# Side-chain swaps in a nanobody against a DUF1893 protein

The target was a bacterial DUF1893 domain-containing protein.

Target sequence: MEATFEVYLNDRLIFYSNGKWLHPLFDFEEFLLKENLDPATLFVKDKIVGKAAALLLVKFDIRHVHAGVLSEPGKRVMEDYNVSFSFDRLVKRISCKTEELLVLIDDLDEAYLMLKERAHR

Starting nanobody, numbered sequentially along the chain: QVQLVESGGSLVQPGGSLRLSCAASGRTSSNLLMGWFRQAPGKEREFVAAIVVELGLTNYADSAKGRFTLSRDNTKNTVYLQMNSLKPDDTAVYYCAARQGNSALLDEDTADYWGQGTQVTVSS

Here is the predicted structure of the unmutated complex.
Amino acid sequence: MEATFEVYLNDRLIFYSNGKWLHPLFDFEEFLLKENLDPATLFVKDKIVGKAAALLLVKFDIRHVHAGVLSEPGKRVMEDYNVSFSFDRLVKRISCKTEELLVLIDDLDEAYLMLKERAHR
Amino acid sequence: QVQLVESGGSLVQPGGSLRLSCAASGRTSSNLLMGWFRQAPGKEREFVAAIVVELGLTNYADSAKGRFTLSRDNTKNTVYLQMNSLKPDDTAVYYCAARQGNSALLDEDTADYWGQGTQVTVSS
Repeated sequence: MEATFEVYLNDRLIFYSNGKWLHPLFDFEEFLLKENLDPATLFVKDKIVGKAAALLLVKFDIRHVHAGVLSEPGKRVMEDYNVSFSFDRLVKRISCKTEELLVLIDDLDEAYLMLKERAHR
Repeated sequence: QVQLVESGGSLVQPGGSLRLSCAASGRTSSNLLMGWFRQAPGKEREFVAAIVVELGLTNYADSAKGRFTLSRDNTKNTVYLQMNSLKPDDTAVYYCAARQGNSALLDEDTADYWGQGTQVTVSS
């Protein structure tokens, strides 16, 4: 991976970001709104995927993900929504406040709104 | 605003080589995706190659792959298209184009900026 967050269509890079935290995911949402692409055909590579990133990717209808580091809560989201995924390393949790705040939040729309508000997006 | 200035277009013989350059100037709040399109007489403008300037990652049209190399200046915002093994079918006006932001997808409809074009003629 050349960037921390990358999106491919048929092995061609179409979107990238080196932004921090969840900002790449919201920038990616804006990209999707401007492009006439089917998210289910896209392949996302993200260096770190926790529960927040996983829920957002599912909310955006992404069906194919590779994570450099995947958390157990993020993995459960991927499994629950039947996302095709792989990872280089699995960890119990991502050491960040967002992972803690989402312990009891599983609803996609609730998580999306909370995360968007926290990102000021 | 970003301004794009192409240079390097010329008349060359078949099998020859030519290097085009595109310098981007002005302010941008984000990285540029820069690349080249070309338009032969009576044809629609077509994609040739693009480079994500921050990453150095390139995409090529099938007609360019193996013969053309797109590269960037280490000082940023200038890109070069090295064209080798030129054929009469490569005769066209070559346009530099750019898109701001995090996209790596350079389409005619999504390009934010265009240069004036530089003529490349491959003739025996």

All structures and outcomes described here were predicted by computation, not measured.

## Tryptophan in place of Ser103, serine in place of Thr110

The first mutant carried two swaps in the binder's CDR3 loop, where Ser103 rested against target Phe31 and Thr110 grazed target Glu35. The predicted consequence for complex formation was a large loss.

No reliable bound arrangement emerged. Tryptophan may have been too bulky, but the two swaps could not be judged separately. The starting design remained the template, the best design so far and the basis for the next mutant.

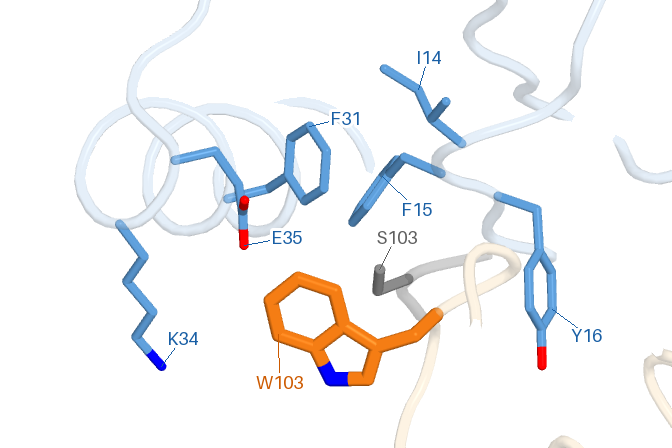
Tryptophan (orange) in place of binder Ser103 (gray), with target residues including Phe31, Lys34 and Glu35 in blue. These views use one predicted model apiece and draw its polar contacts as dashes; the text counts only contacts that most of the models share.

## Serine in place of Gly101, phenylalanine in place of Asn102

In CDR3, Gly101 lightly touched target Tyr16, while Asn102 lay against target Phe15 and hydrogen-bonded to the backbone of Tyr16 through both its backbone and its side chain. The double change seemed to hurt predicted binding badly.

The mutant could not be placed on the target with confidence, and the template was kept. Phenylalanine cannot reproduce asparagine's side-chain hydrogen bond, and serine restricts a backbone more than glycine does, so either swap could have contributed.

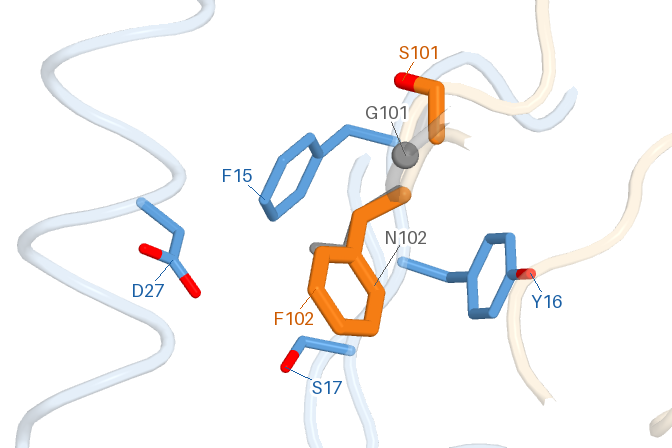
Serine in place of binder Gly101 and phenylalanine in place of Asn102, with target Phe15, Tyr16, Ser17 and Asp27.

## Isoleucine in place of Leu105

Leu105 in CDR3 leaned on target Ile14. The computed verdict on isoleucine here was improved binding, and the mutant became the template.

Ile105 kept the Ile14 contact and also reached target Phe31. Its branch point, closer to the backbone, probably suited this hydrophobic patch. Elsewhere, binder Leu55 met target Met1, binder Leu57 met target Leu13, and binder Asn59 hydrogen-bonded to the Leu13 backbone. Target Glu35 lost both its salt bridge with binder Arg99 and its like-charge encounter with binder Asp107. Even a conservative swap could thus rearrange contacts in another loop.

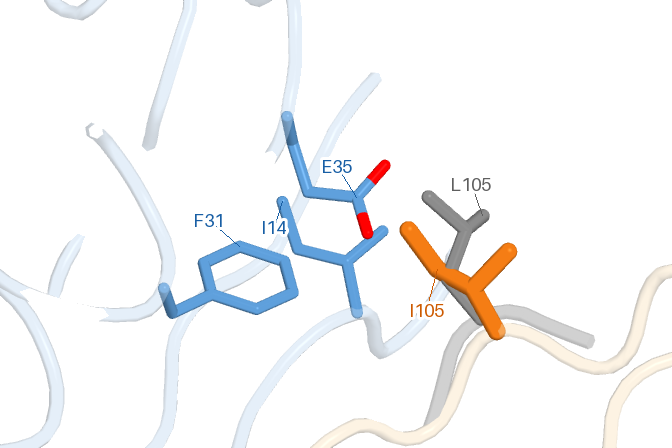
Isoleucine in place of binder Leu105, with target Ile14, Phe31 and Glu35.

## Serine in place of Glu54

In the new template, Glu54 of CDR2 only brushed target Met1 and Asn18. With serine there, the binder's modelled hold on the target tightened, and the swap was carried forward.

Ser54 made just a glancing contact with target Met1, so the contacts did not explain the gain. Possibly a long, charged side chain with no firm partner had been a liability.

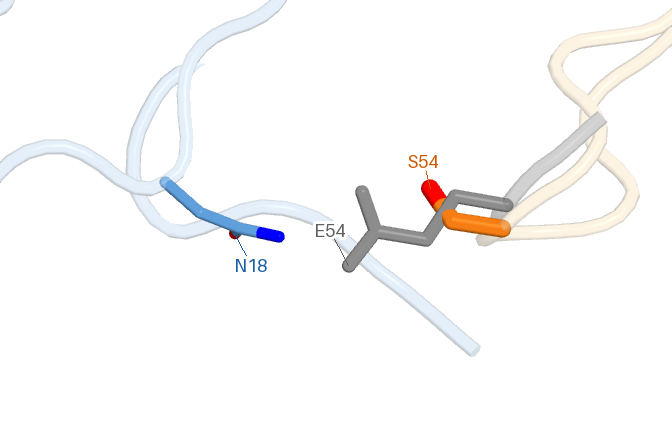
Serine in place of binder Glu54, with target Asn18.

## Tyrosine in place of Ala104

Ala104 in CDR3 nestled among target Leu13, Ile14 and Tyr16 and shared a backbone-to-backbone hydrogen bond with Ile14. A quick look at the prediction suggested that tyrosine hurt binding severely.

No convincing complex formed, and the swap was dropped. A space that held a methyl group probably had no room for an aromatic ring.

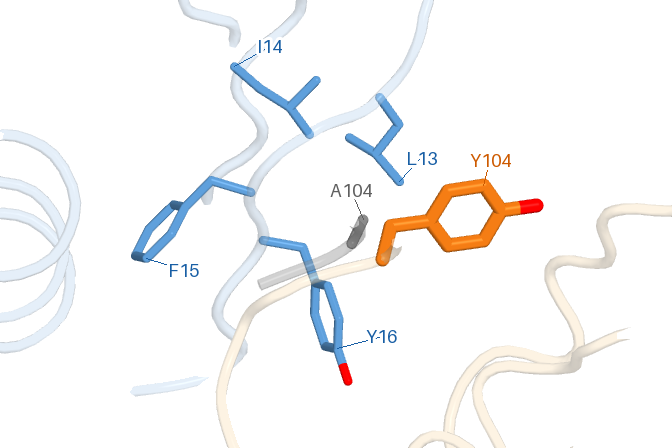
Tyrosine in place of binder Ala104, with target Leu13, Ile14, Phe15 and Tyr16.

## Glycine in place of Ala104

This swap removed the methyl group that binder Ala104 set among target Leu13, Ile14 and Tyr16. Introduced into the template, glycine produced a large loss in predicted binding, so alanine stayed.

The loop slipped along the target strand. Gly104 paired its backbone with target Tyr16 instead of Ile14, and binder Asn102 left target Phe15 and Tyr16 to pair with Asn18. New contacts from binder Ser103 to target Ser17 and from binder Asn59 to target Leu13 did not compensate. Alanine thus appeared small enough to fit, yet large enough to hold the loop in register.

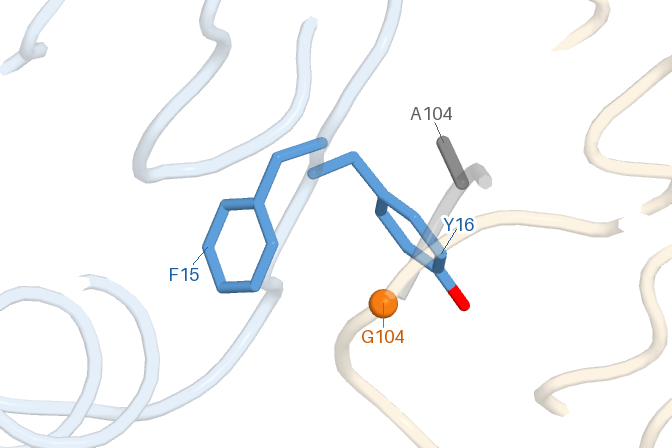
Glycine in place of binder Ala104, with the old binder laid onto the new pose beside target Phe15 and Tyr16.

## Tyrosine in place of Ser103

Binder Ser103 sat against target Phe31, and tyrosine brought a ring of its own to that spot. For complex formation, the computed result was a steep loss.

The prediction offered no trustworthy placement, and serine was retained. Aromatic rings can stack favorably, but there was probably too little space here.

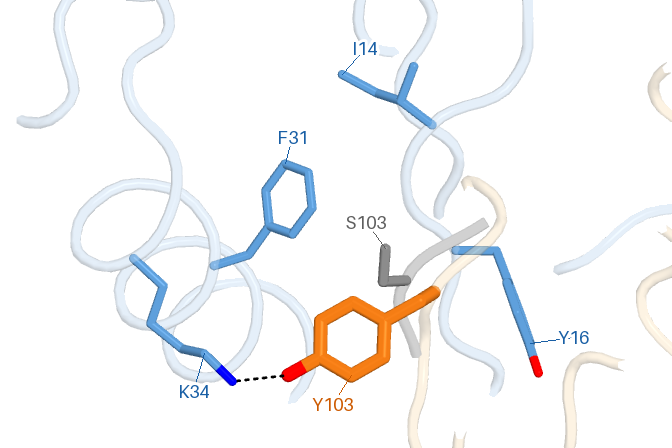
Tyrosine in place of binder Ser103, with target Ile14, Tyr16, Phe31 and Lys34.

## Glutamate in place of Ser103

Glutamate put a flexible, negatively charged side chain where binder Ser103 met target Phe31. This change seemed to do great harm to predicted binding and was discarded.

Glu103 still touched Phe31 but came close to the like charge of target Glu35. Binder Ile105 lost its own contact with Phe31, although binder Leu55 gained one with target Tyr16. Repulsion was a plausible cause, perhaps on top of the crowding suspected with the aromatic side chains.

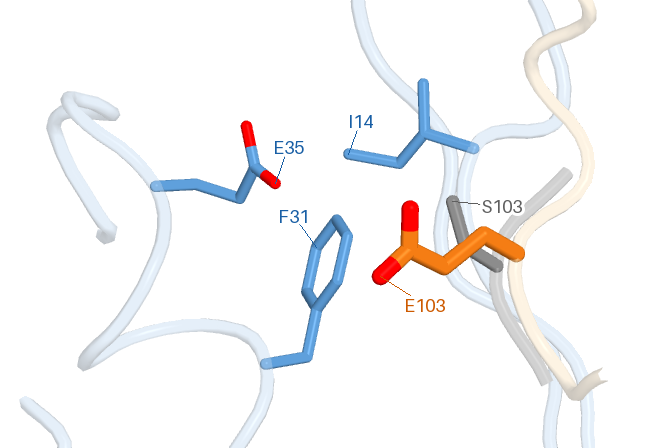
Glutamate in place of binder Ser103, with target Ile14, Phe31 and Glu35.

## Phenylalanine in place of both Leu32 and Leu55

Leu32 in CDR1 skimmed target Tyr16, and Leu55 in CDR2 rested on target Met1 and Ala3. The verdict on the pair was improved predicted binding, and both swaps entered the template.

Phe55 spread across target Met1, Glu2, Ala3, Tyr16 and Asn18. The backbone of binder Phe32 hydrogen-bonded to Tyr16, and binder Asn59 settled against target Leu13. The broad ring at position 55 may have covered this surface better than leucine, but neither swap was tested alone, so the credit belonged to the pair.

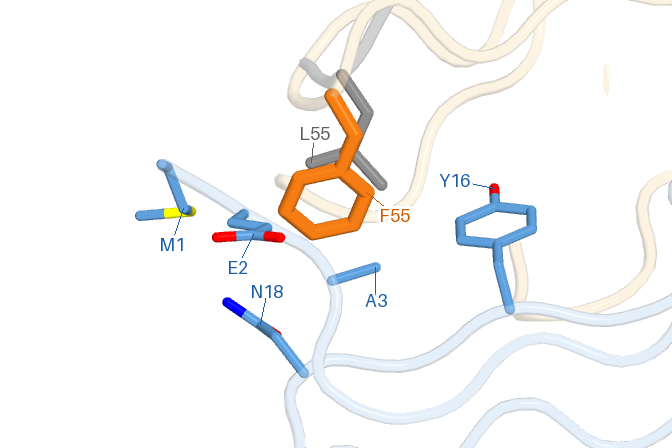
Phenylalanine in place of binder Leu55, with target Met1, Glu2, Ala3, Tyr16 and Asn18.

## Tyrosine in place of Val52, valine in place of Asn102

Val52 in CDR2 pressed on target Tyr16, while Asn102 in CDR3 hydrogen-bonded to that residue's backbone and touched target Phe15. With these swaps, the binder's expected hold loosened sharply, and neither was kept.

No dependable complex was available to inspect. Tyrosine may have crowded target Tyr16, and valine lacks asparagine's hydrogen-bonding amide, but their shares of the loss were unknown.

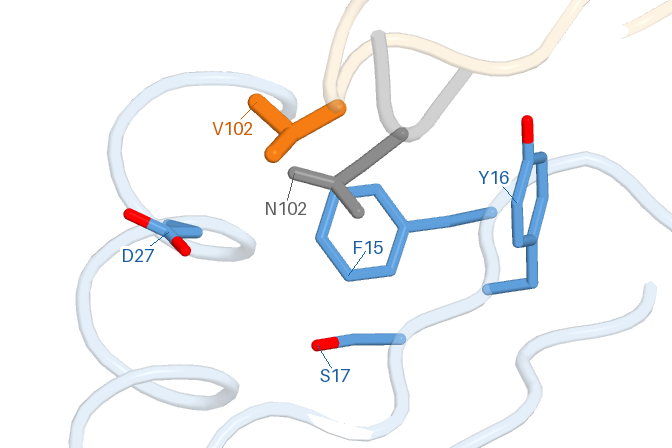
Valine in place of binder Asn102, with the mutant laid onto the earlier design's pose beside target Phe15, Tyr16, Ser17 and Asp27.

## Histidine in place of Asn59

Asn59 in CDR2 lay against target Arg12 and Leu13 and hydrogen-bonded to the Leu13 backbone. In brief, histidine seemed to hurt modelled binding greatly, and the template stood.

His59 touched Arg12 and hydrogen-bonded to it but gave up Leu13, and binder Leu57 lost target Glu6. Binder Asn31 gained contact with target Tyr16, and binder Arg99 regained its salt bridge with target Glu35. These additions apparently mattered less than the fit of asparagine's compact amide against the target backbone.

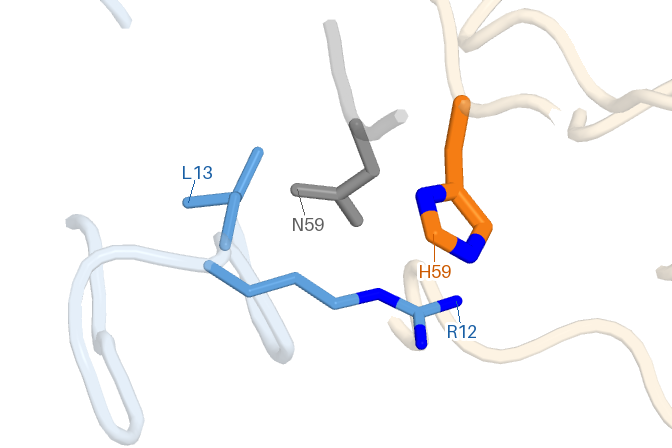
Histidine in place of binder Asn59, with target Arg12 and Leu13.

## Threonine in place of Leu57

Leu57 in CDR2 spanned target Glu6 and Leu13. Placed in the template, threonine produced a large drop in computed binding and was not retained.

Thr57 reached only Leu13, and binder Asn59 no longer lay snugly against that residue. The shorter, more polar side chain probably left this part of the interface underfilled.

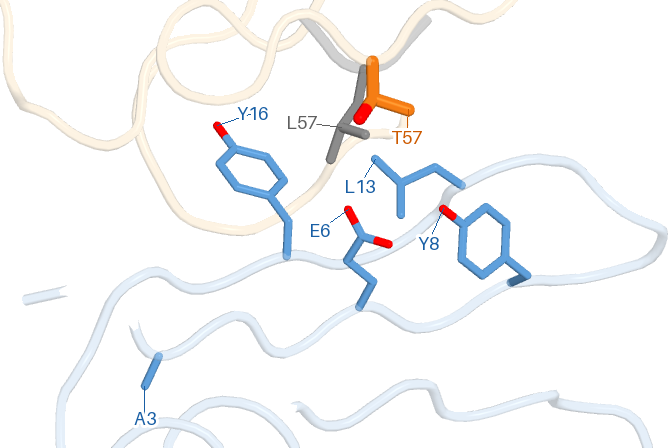
Threonine in place of binder Leu57, with target residues including Glu6, Tyr8 and Leu13.

## Leucine in place of Val52

Binder Val52 contacted target Tyr16, and leucine added one carbon while moving the branch point outward. The predicted consequence for the complex was a heavy loss, so valine stayed.

The mutant found no well-defined position on the target. As in the double mutant with tyrosine here, a larger side chain may have overfilled the space beside target Tyr16.

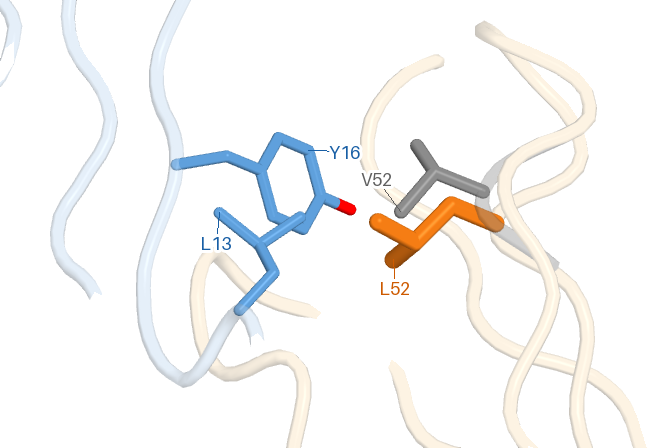
Leucine in place of binder Val52, with target Leu13 and Tyr16.

## Tryptophan in place of Ser103

Tryptophan was now the only swap, replacing binder Ser103 next to target Phe31. The change seemed to hurt predicted binding severely, leaving the template as it was.

No credible bound structure appeared. In this template, tryptophan was enough to cause the loss without any swap at binder Thr110, which supported the idea that position 103 had little spare room.

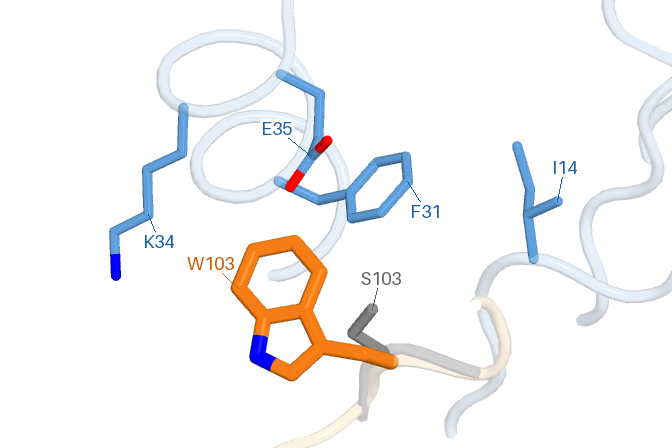
Tryptophan in place of binder Ser103, with target Ile14, Phe31, Lys34 and Glu35.

## Alanine in place of Ser54

Binder Ser54 made only faint contact with target Met1. The verdict on alanine was essentially unchanged predicted binding, and serine remained in the template.

Ala54 grazed Met1 in the same way. Serine's hydroxyl therefore looked dispensable, suggesting that the earlier gain had come from removing glutamate's charge or length.

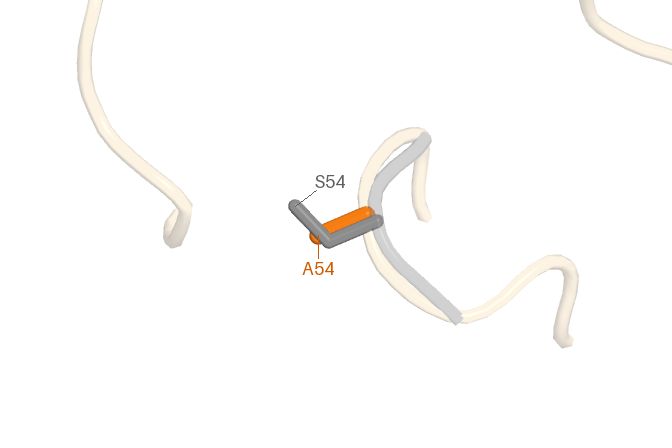
Alanine in place of binder Ser54, with no target residue near enough to be drawn.

## Methionine in place of Leu33

Leu33 in CDR1 was just within reach of target Tyr16. With methionine, the binder's predicted hold tightened, and the swap was kept.

Met33 also touched Tyr16 only lightly, so the contacts left the gain unexplained. Its flexible, unbranched chain may have helped the neighboring loops settle.

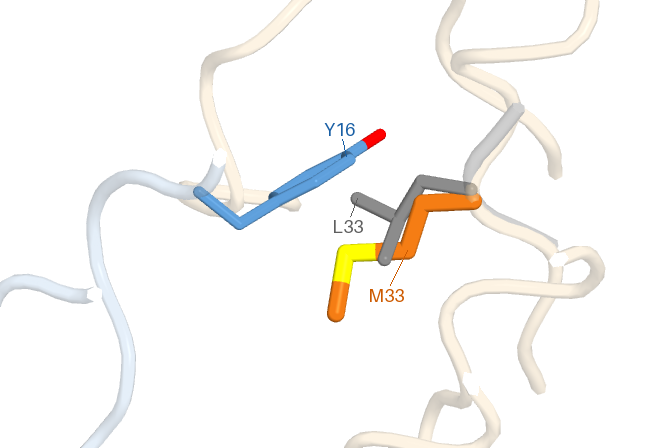
Methionine in place of binder Leu33, with target Tyr16.

## The final design and the target's preferences

The best design combined phenylalanine in place of Leu32 and Leu55, methionine in place of Leu33, serine in place of Glu54 and isoleucine in place of Leu105. Its predicted binding was far better than that of the starting nanobody, and its interface was modelled with confidence.

Final sequence: QVQLVESGGSLVQPGGSLRLSCAASGRTSSNFMMGWFRQAPGKEREFVAAIVVSFGLTNYADSAKGRFTLSRDNTKNTVYLQMNSLKPDDTAVYYCAARQGNSAILDEDTADYWGQGTQVTVSS

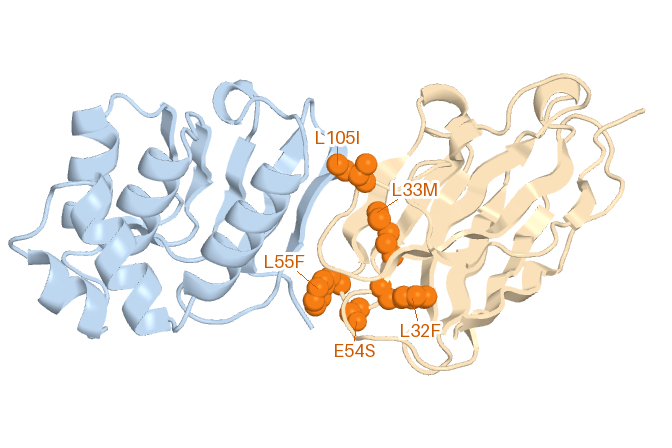
The whole final complex, with the target in pale blue, the binder in pale orange and the side chains that differ from the start as orange spheres.

The predictions favored a binder whose CDR3 lay in register along the target strand around Ile14 and Tyr16. On the binder, this meant a hydrogen-bonding asparagine at 102 (only ever changed alongside another swap), a small serine at 103, alanine at 104, and isoleucine at 105 to reach target Ile14 and Phe31.

Target Tyr16 was the hub of the interface, met by binder Asn31, Val52, Phe55 and Ala104 and by the backbones of binder Phe32 and Gly101. Around it, the predictions favored compact valine at 52, the phenylalanine pair at 32 and 55, methionine at 33 and a small, uncharged residue at 54. Near target Leu13, they favored hydrophobic leucine at binder position 57 and a backbone-binding asparagine at 59, while the binder's framework Phe47 rested on target Arg12.

The predictions argued against extra bulk at binder positions 52, 103 and 104, glycine at 104, and glutamate at 54 or 103. They also disfavored shortening Leu57 to threonine or trading Asn59's bond to the target backbone for histidine's bond to target Arg12.